Biochemist: This site mixes lysines and arginines with acidic and greasy side chains, across helices and loops. How does an antibody cover it without burying unpaired charges? The target is a LysR family transcriptional regulator from Bacillota: MKAGYSLWIKSDDGTKVFGQGPYRLLVLVDKLGSLNKAASEMGMAYSKALNILKNAERELKIELLEREIGGVKGGGSKLTQEAKDLMEKYERFRNDAAEEIERIYEKYFA

The starting Fv, numbered sequentially along each chain, is: VH: EVQLQQSGPELVKPGASVKISCKASGYTFTDSYMNWMKQSPEKSLEWIGEIDPETGKTTDNQKFKAKATLTVDKSSSTAYMQLKSLTSEDSAVYYCARRGFDYWGQGTSVTVSS VL: DIVLTQSPASLAVSLGQRATISCRASESVSQVGLNLVQWYQQKPGQPPKVLIYAAKFLESGVPARFSGSGSGTDFSLNIHPVEEDDIAMYFCQQTLKDPVTFGGGTKLEIK

This is the structural model for those sequences.
Amino acid sequence: MKAGYSLWIKSDDGTKVFGQGPYRLLVLVDKLGSLNKAASEMGMAYSKALNILKNAERELKIELLEREIGGVKGGGSKLTQEAKDLMEKYERFRNDAAEEIERIYEKYFA
Amino acid sequence: EVQLQQSGPELVKPGASVKISCKASGYTFTDSYMNWMKQSPEKSLEWIGEIDPETGKTTDNQKFKAKATLTVDKSSSTAYMQLKSLTSEDSAVYYCARRGFDYWGQGTSVTVSS
Amino acid sequence: DIVLTQSPASLAVSLGQRATISCRASESVSQVGLNLVQWYQQKPGQPPKVLIYAAKFLESGVPARFSGSGSGTDFSLNIHPVEEDDIAMYFCQQTLKDPVTFGGGTKLEIK
């Protein structure tokens, strides 16, 4: 048996800002070069995927996707350096949290 | 329509260099990284490296670091790969492909013969 | 480097039957539940064409008789029913870690 949980960075008003979902979306955008394909793999509409990223940008005061020149299809094919830095921090945060939560779980239920 | 048009076949002598071009159209050239692959008859595809057309920064496969140099010309929307000190082991078809690998160039055959 | 091992190297299948091609990675190519494997079809004299991205999603314009599955280290491409147009080389690819690597390829032939 293992601990189950959901991990999110939230704003002071309780709005989810960044977590595993937006992180996975950024991984897919980086590797596939397409927000549309990333959204499809995550089972969500393109507009929902875009709104998730725009909300994170607004709350964290950073840009996650490089500015696109021209058409609708060109949106967000490259990650900014700020996005890559955020992903590295979140990875470490998630991994450290997972280790500590599992240690606490074993303390009480093992 | 996204297209990647590569330069024509090359027949060269050992020790020479070649420069292969890959001209992008149908999308904004600086919006996508450009990858290069080698395909020889005896081996599967091998990734040579990737270049960011906006900055010129590369991520290179260490196996090809001394062999291949990746560059871009933003004004012509063209990526280049230079292969140097050619040997028979470099005879292959070389491809460009943008990140995501959804669009590939038609391939450039390089034949090194003495 | 993540080594991708495809099997079989060559496969002969009767028209209308199922072809299954395996790709095994030397280490996990999954990140946070995302499987970063693509499948390609390559016909003689042509560049590879993407069939499947992210292990199981069909690229636009690819017939539904192609499907992908798997996770972690073990992935499969299925073709059912096999048609004559499917005679080609097939490759898997991982993009999780640099260097990007490809499987050795599987030649599909009709019996």
């Amino acid at each position: 048996m293992k601990a189950g949980y959901s991990l999110w960075i939230k704003s002071d008003d309780g709005t989810k800002v960044f977590g595993q979902g937006p992180y996975r979306l950024l991984v897919l955008v980086d590797k596939l070069g397409s927000l549309n394909k990333a959204a499809s793999e995550m089972g969500m509409a393109y507009s929902k995927a875009l709104n998730i990223l725009k909300n994170a940008e607004r709350e964290l005061k950073i840009e996650l996707l490089e500015r696109e020149i021209g058409g609708v299809k060109g949106g967000g094919s490259k990650l900014t350096q700020e996005a890559k830095d955020l992903m590295e921090k979140y990875e470490r945060f998630r991994n450290d949290a997972a280790e500590e939560i599992e240690r606490i779980y074993e303390k009480y239920f093992a | 329509e996204v297209q990647l048009q590569q330069s024509g076949p090359e027949l060269v002598k050992p020790g020479a260099s070649v420069k292969i071009s890959c001209k992008a159209s149908g999308y904004t050239f600086t919006d996508s990284y450009m990858n290069w692959m080698k395909q020889s008859p005896e081996k599967s595809l091998e990734w040579i490296g990737e270049i960011d057309p906006e900055t010129g920064k590369t991520t290179d496969n260490q196996k090809f670091k001394a062999k291949a140099t990746l560059t871009v010309d933003k004004s012509s929307s063209t990526a280049y790969m230079q292969l140097k000190s050619l040997t028979s082991e470099d005879s292959a078809v070389y491809y460009c492909a943008r990140r995501g690998f959804d669009y590939w160039g038609q391939g450039t055959s390089v034949t090194v013969s003495s | 480097d993540i080594v991708l091992t495809q099997s079989p190297a060559s496969l002969a299948v009767s028209l209308g039957q199922r072809a299954t091609i395996s790709c095994r990675a030397s280490e996990s190519v999954s990140q946070v539940g995302l499987n970063l494997v693509q499948w390609y079809q390559q016909k003689p004299g042509q560049p590879p064409k993407v069939l499947i991205y992210a292990a199981k999603f069909l690229e636009s314009g690819v017939p539904a008789r192609f499907s992908g599955s798997g996770s972690g280290t073990d992935f499969s491409l299925n073709i059912h029913p096999v048609e004559e147009d499917d005679i080609a080389m097939y490759f898997c690819q991982q993009t999780l870690k640099d260097p990007v690597t490809f499987g050795g390829g599987t030649k599909l032939e009709i019996k």

Structural biologist: Every structure and binding outcome here is computed, not measured. Each trial is compared with the working design, the best so far.

Biochemist: Take lysine in place of VH Ser32, which grazes target Lys78. Is it correct that this outperforms the start?

Structural biologist: No, it is predicted to underperform badly. No reliable binding geometry emerges; the added positive charge may repel Lys78.

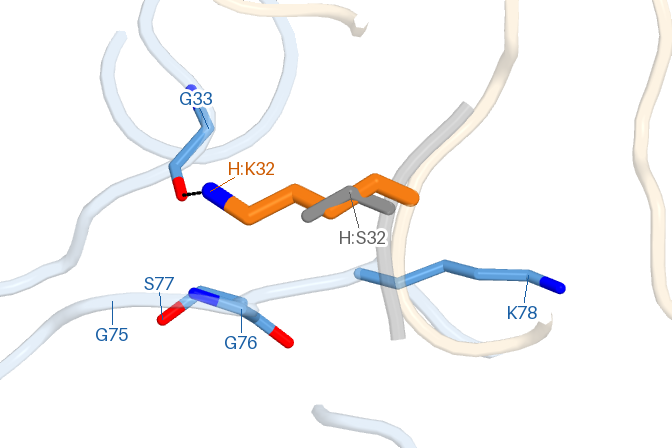
Lysine in place of VH Ser32 near target Ser77 and Lys78, with the old side chain gray, the new orange and target residues blue. The close-ups each come from a single predicted structure, whose polar contacts are dashed; the discussion ignores those that don't recur across predictions.

Biochemist: VH Gly100, in CDR-H3, brushes target Lys31 and Leu32. Would glutamine be expected to raise or lower binding?

Structural biologist: Lower it sharply, most likely. The complex becomes uncertain, perhaps because there is no room for a side chain.

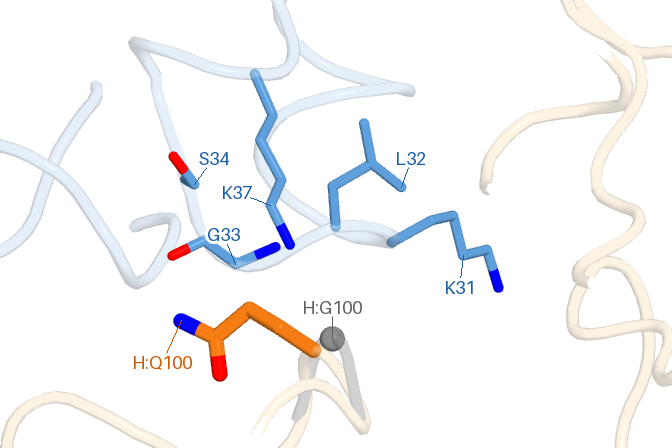
Glutamine in place of VH Gly100, overlaid on the earlier pose near target Lys31 and Leu32.

Biochemist: VL Tyr53, a framework residue, rests against target Leu32 and Lys37. With alanine there, how does modelled binding compare?

Structural biologist: It is predicted to be far worse, with no dependable placement. A methyl group presumably cannot replace the ring's broad contact.

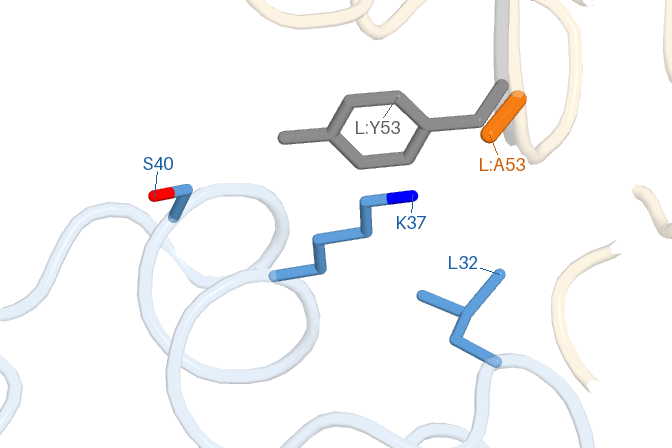
Alanine in place of VL Tyr53, overlaid on the earlier pose near target Leu32 and Lys37.

Biochemist: VH Tyr33 lies along target Lys78 and hydrogen-bonds to Lys84. Is a phenylalanine variant predicted to bind more tightly, and so worth synthesizing?

Structural biologist: No, it is expected to bind worse. Its placement is uncertain, but only the hydroxyl is missing, which suggests that the Lys84 bond matters.

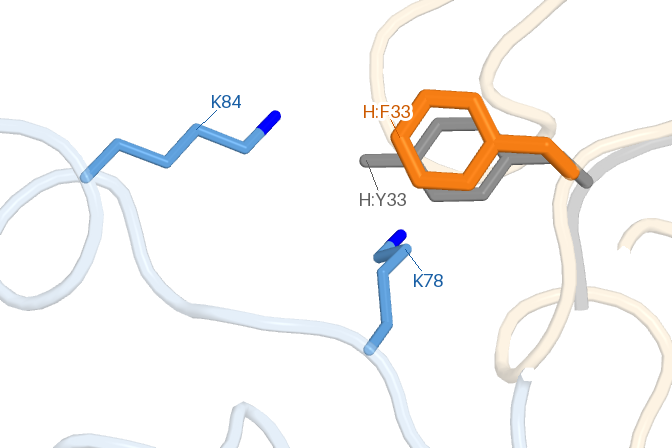
Phenylalanine in place of VH Tyr33, with target Lys78 and Lys84.

Biochemist: VL Gln31, in CDR-L1, hydrogen-bonds to target Tyr23. Would a lysine variant outcompete the working design?

Structural biologist: Yes, the prediction is that it would. Lysine trades that bond for a salt bridge with target Glu91, and the charge pairing likely explains the gain. Elsewhere, VH Asp31 meets target Arg67, while VL Ala54 leaves target Glu41. This becomes the working design.

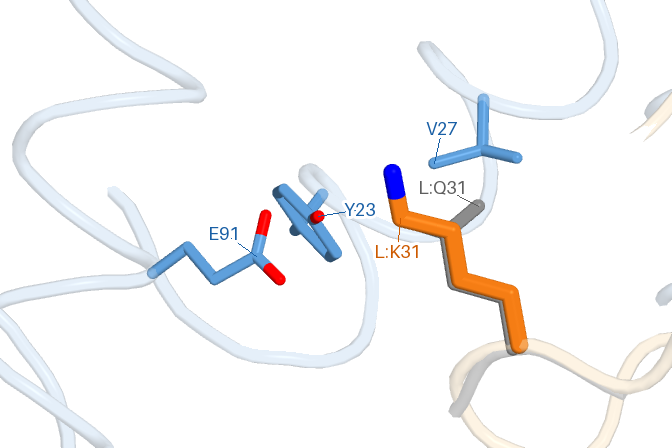
Lysine in place of VL Gln31, with target Tyr23 and Glu91.

Biochemist: VL Leu34 nestles against target Arg24, Val27 and Leu28. Does phenylalanine there outperform the working design?

Structural biologist: No, it falls far behind in the prediction and finds no convincing fit. A rigid ring may suit this helical patch poorly.

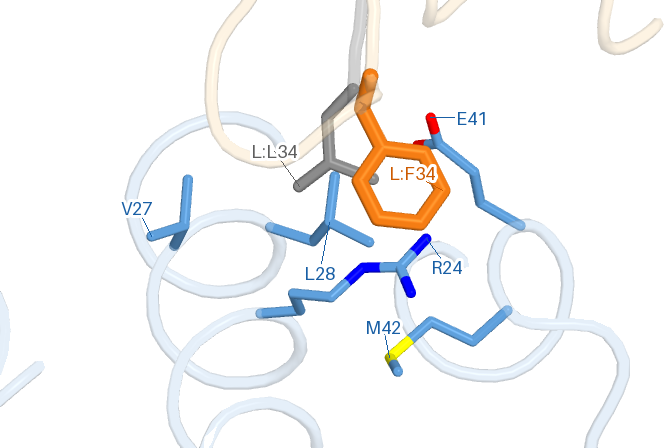
Phenylalanine in place of VL Leu34, with target Arg24, Val27 and Leu28.

Biochemist: Would aspartate in place of VH Tyr33, the neighbor of target Lys78 and Lys84, raise or lower predicted binding?

Structural biologist: Lower it, most likely. Aspartate only skims Lys78 and loses Lys84, although VH Arg99 gains contact with target Gly33 and VL Ala54 regains Glu41. Despite its complementary charge, it seems too short.

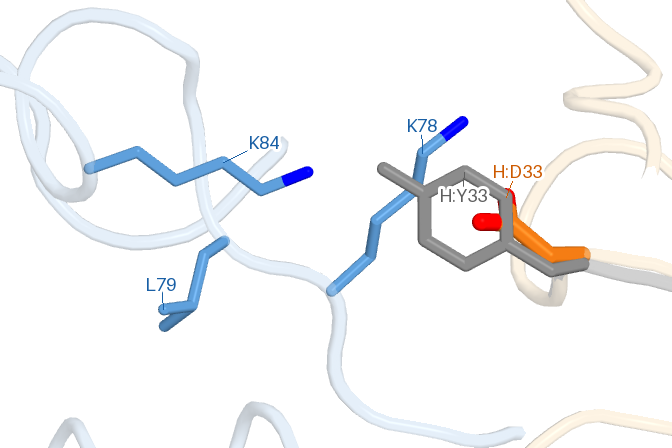
Aspartate in place of VH Tyr33, with target Lys78 and Lys84.

Biochemist: And with tryptophan replacing that tyrosine beside the two lysines, how does computed binding compare?

Structural biologist: It is modelled as worse. Tryptophan still lies against Lys78 but makes no bond to Lys84. All three replacements suggest that this position needs both the ring and the hydroxyl.

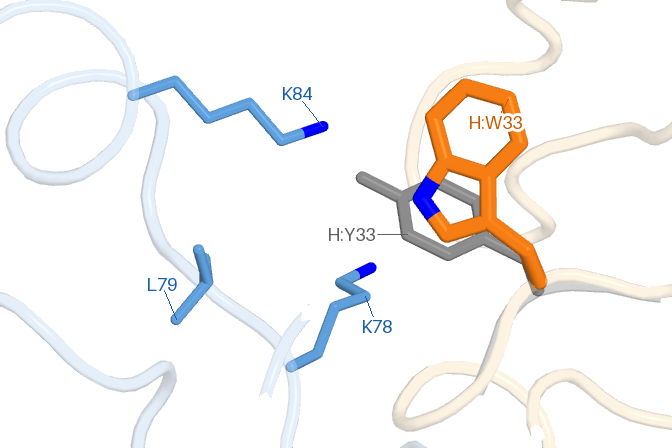
Tryptophan in place of VH Tyr33, with target Lys78 and Lys84.

Biochemist: Is asparagine in place of VH Gly100, at the edge of target Lys31 and Leu32, worth making?

Structural biologist: No, it is predicted to bind much worse. The modelled complex is unreliable; even this shorter amide may be too big.

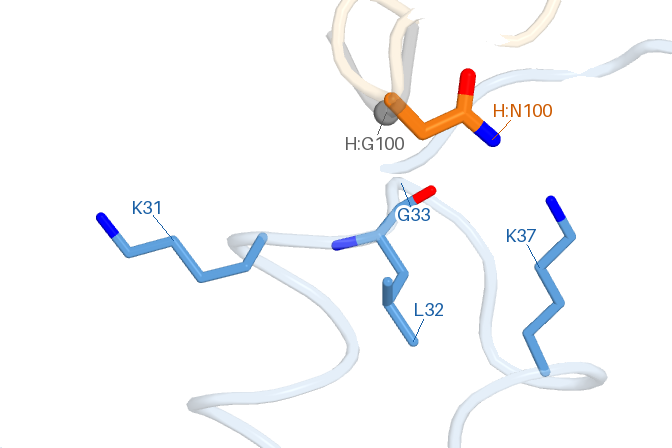
Asparagine in place of VH Gly100, overlaid on the earlier pose near target Lys31 and Leu32.

Biochemist: Would tyrosine in place of that glycine, beside the same two residues, outcompete the working design?

Structural biologist: No, it is expected to lose by a wide margin, again without a trustworthy arrangement. The loop may need glycine's small size or its backbone freedom.

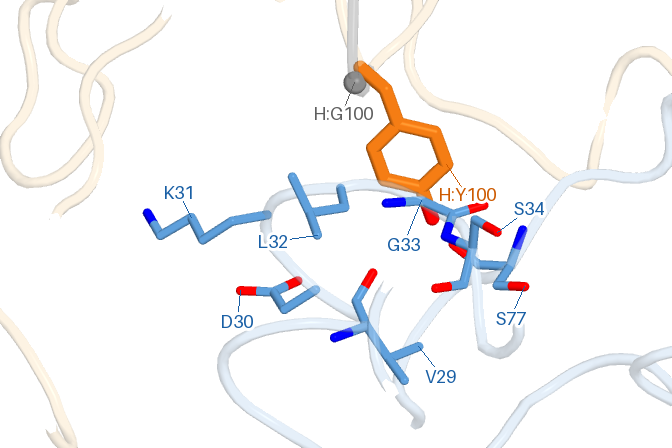
Tyrosine in place of VH Gly100, overlaid on the earlier pose near target Lys31, Leu32 and Gly33.

Biochemist: VL Leu96, in CDR-L3, hydrogen-bonds to target Lys31 through its backbone. Is it correct that serine does better?

Structural biologist: No, it is computed to do far worse, and its placement is unresolved. Serine has the same backbone atoms, so the contacts don't explain this.

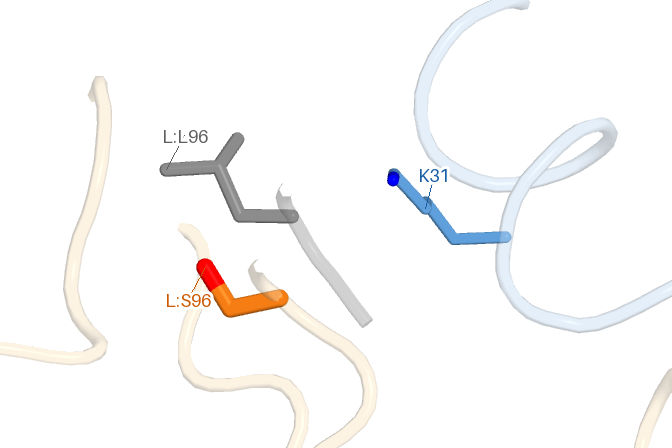
Serine in place of VL Leu96, with target Lys31.

Biochemist: VH Arg99 forms a salt bridge with target Asp30. Would tyrosine be expected to raise or lower binding?

Structural biologist: Lower it greatly, most likely. No clear binding mode appears. A neutral ring cannot make that salt bridge, which may be an anchor.

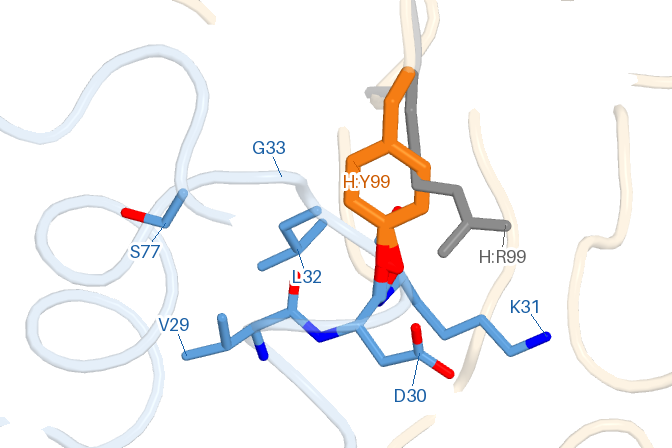
Tyrosine in place of VH Arg99, with target Asp30 and its neighbors.

Biochemist: With tyrosine in place of VL Leu34, over target Arg24, Val27 and Leu28, how does modelled binding compare?

Structural biologist: It is predicted to be worse. Tyrosine keeps Leu28 but shifts toward target Glu41 and Met42. VL Val32 picks up Val27, while VL Lys31 loses its bridge to Glu91. Both aromatics tried here seem to fit less well than leucine.

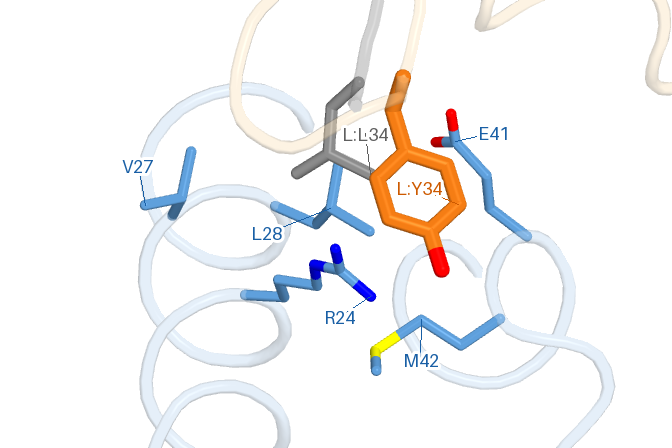
Tyrosine in place of VL Leu34, with target Leu28, Glu41 and Met42.

Biochemist: VH Glu54, in CDR-H2, has only a glancing contact with target Lys78 in the working design. Is aspartate worth synthesizing?

Structural biologist: Probably not; predicted binding looks unchanged, so glutamate stays. Aspartate meets Lys78 just as lightly, and VL Ala54 regains Glu41. With the charge preserved, length seems to matter little.

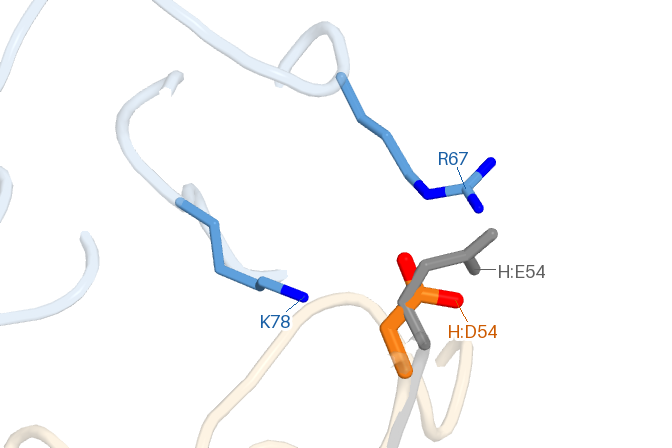
Aspartate in place of VH Glu54, with target Arg67 and Lys78.

Biochemist: VL Phe57, in CDR-L2, leans on target Glu41. Would a glutamine variant outcompete the working design?

Structural biologist: Yes, by a large predicted margin. Glutamine keeps the contact and adds a hydrogen bond to Glu41, whose carboxylate probably prefers an amide donor to a nonpolar ring. VL Ala54 also returns to Glu41, though VH Asp31 leaves Arg67 and lies near the like charge of target Glu68. The edit joins the working design.

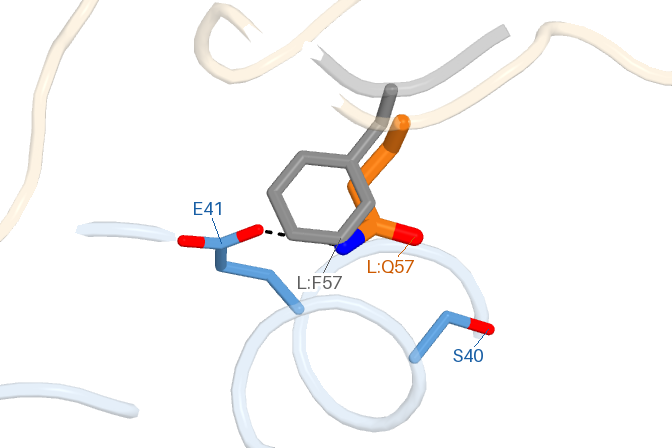
Glutamine in place of VL Phe57, with target Ser40 and Glu41.

Biochemist: VL Thr95, in CDR-L3, makes a backbone hydrogen bond to target Lys31. Does isoleucine outperform the working design?

Structural biologist: Yes, it is predicted to. The hydrogen bond gives way to nonpolar contact with Lys31, whose long hydrocarbon stem likely suits isoleucine. This edit is kept too.

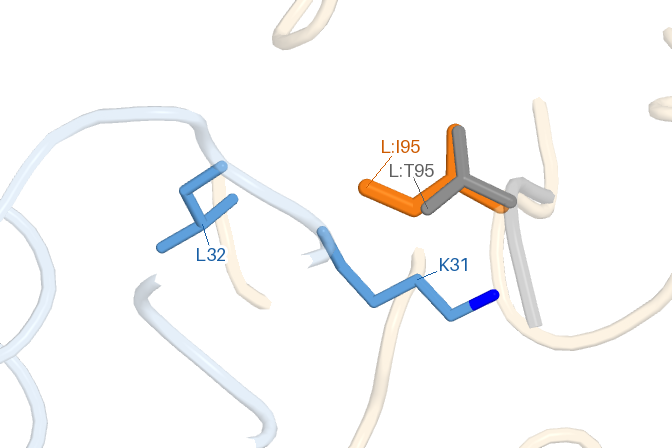
Isoleucine in place of VL Thr95, with target Lys31 and Leu32.

Biochemist: Which design comes out best overall?

Structural biologist: The one carrying VL Lys31, Gln57 and Ile95. It is predicted to bind far better than the start, with a confidently modelled interface. Its sequence is: VH: EVQLQQSGPELVKPGASVKISCKASGYTFTDSYMNWMKQSPEKSLEWIGEIDPETGKTTDNQKFKAKATLTVDKSSSTAYMQLKSLTSEDSAVYYCARRGFDYWGQGTSVTVSS VL: DIVLTQSPASLAVSLGQRATISCRASESVSKVGLNLVQWYQQKPGQPPKVLIYAAKQLESGVPARFSGSGSGTDFSLNIHPVEEDDIAMYFCQQILKDPVTFGGGTKLEIK

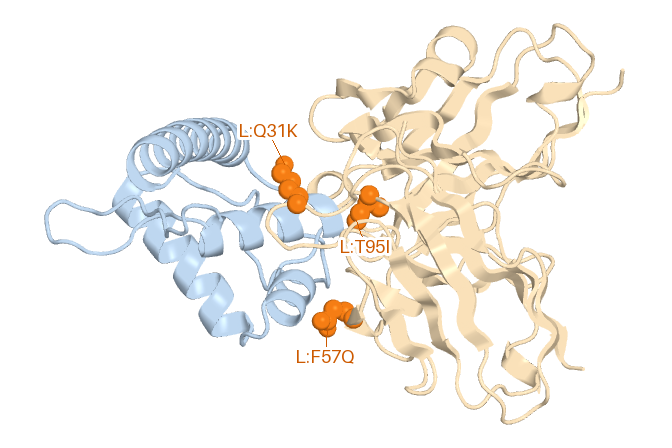
The whole final complex, with the target pale blue, the binder pale orange and the side chains that differ from the start as orange spheres.

Biochemist: So what does this target want from a binder?

Structural biologist: The predictions favor giving its acids polar partners: VH Arg99 for Asp30, VL Lys31 for Glu91 and VL Gln57 for Glu41. They favor nonpolar contact along its helices: VL Leu34 against Arg24, Val27 and Leu28, VL Tyr53 against Leu32 and Lys37, and VL Ile95 against Lys31. VH Tyr33 serves two target lysines, with its ring on Lys78 and its hydroxyl toward Lys84.

In the final model, binder acids also pair with the target's positive charges: VH Asp31 and Glu54 with Arg67, VH Asp52 with Lys78, and VL Glu59 with Lys37. Only Glu54 was varied, and it tolerates aspartate.

The predictions disfavor lysine at VH 32, aromatic rings at VL 34, shrinking VL Tyr53 or Leu96, replacing VH Tyr33 or Arg99, and each side chain tried in place of VH Gly100.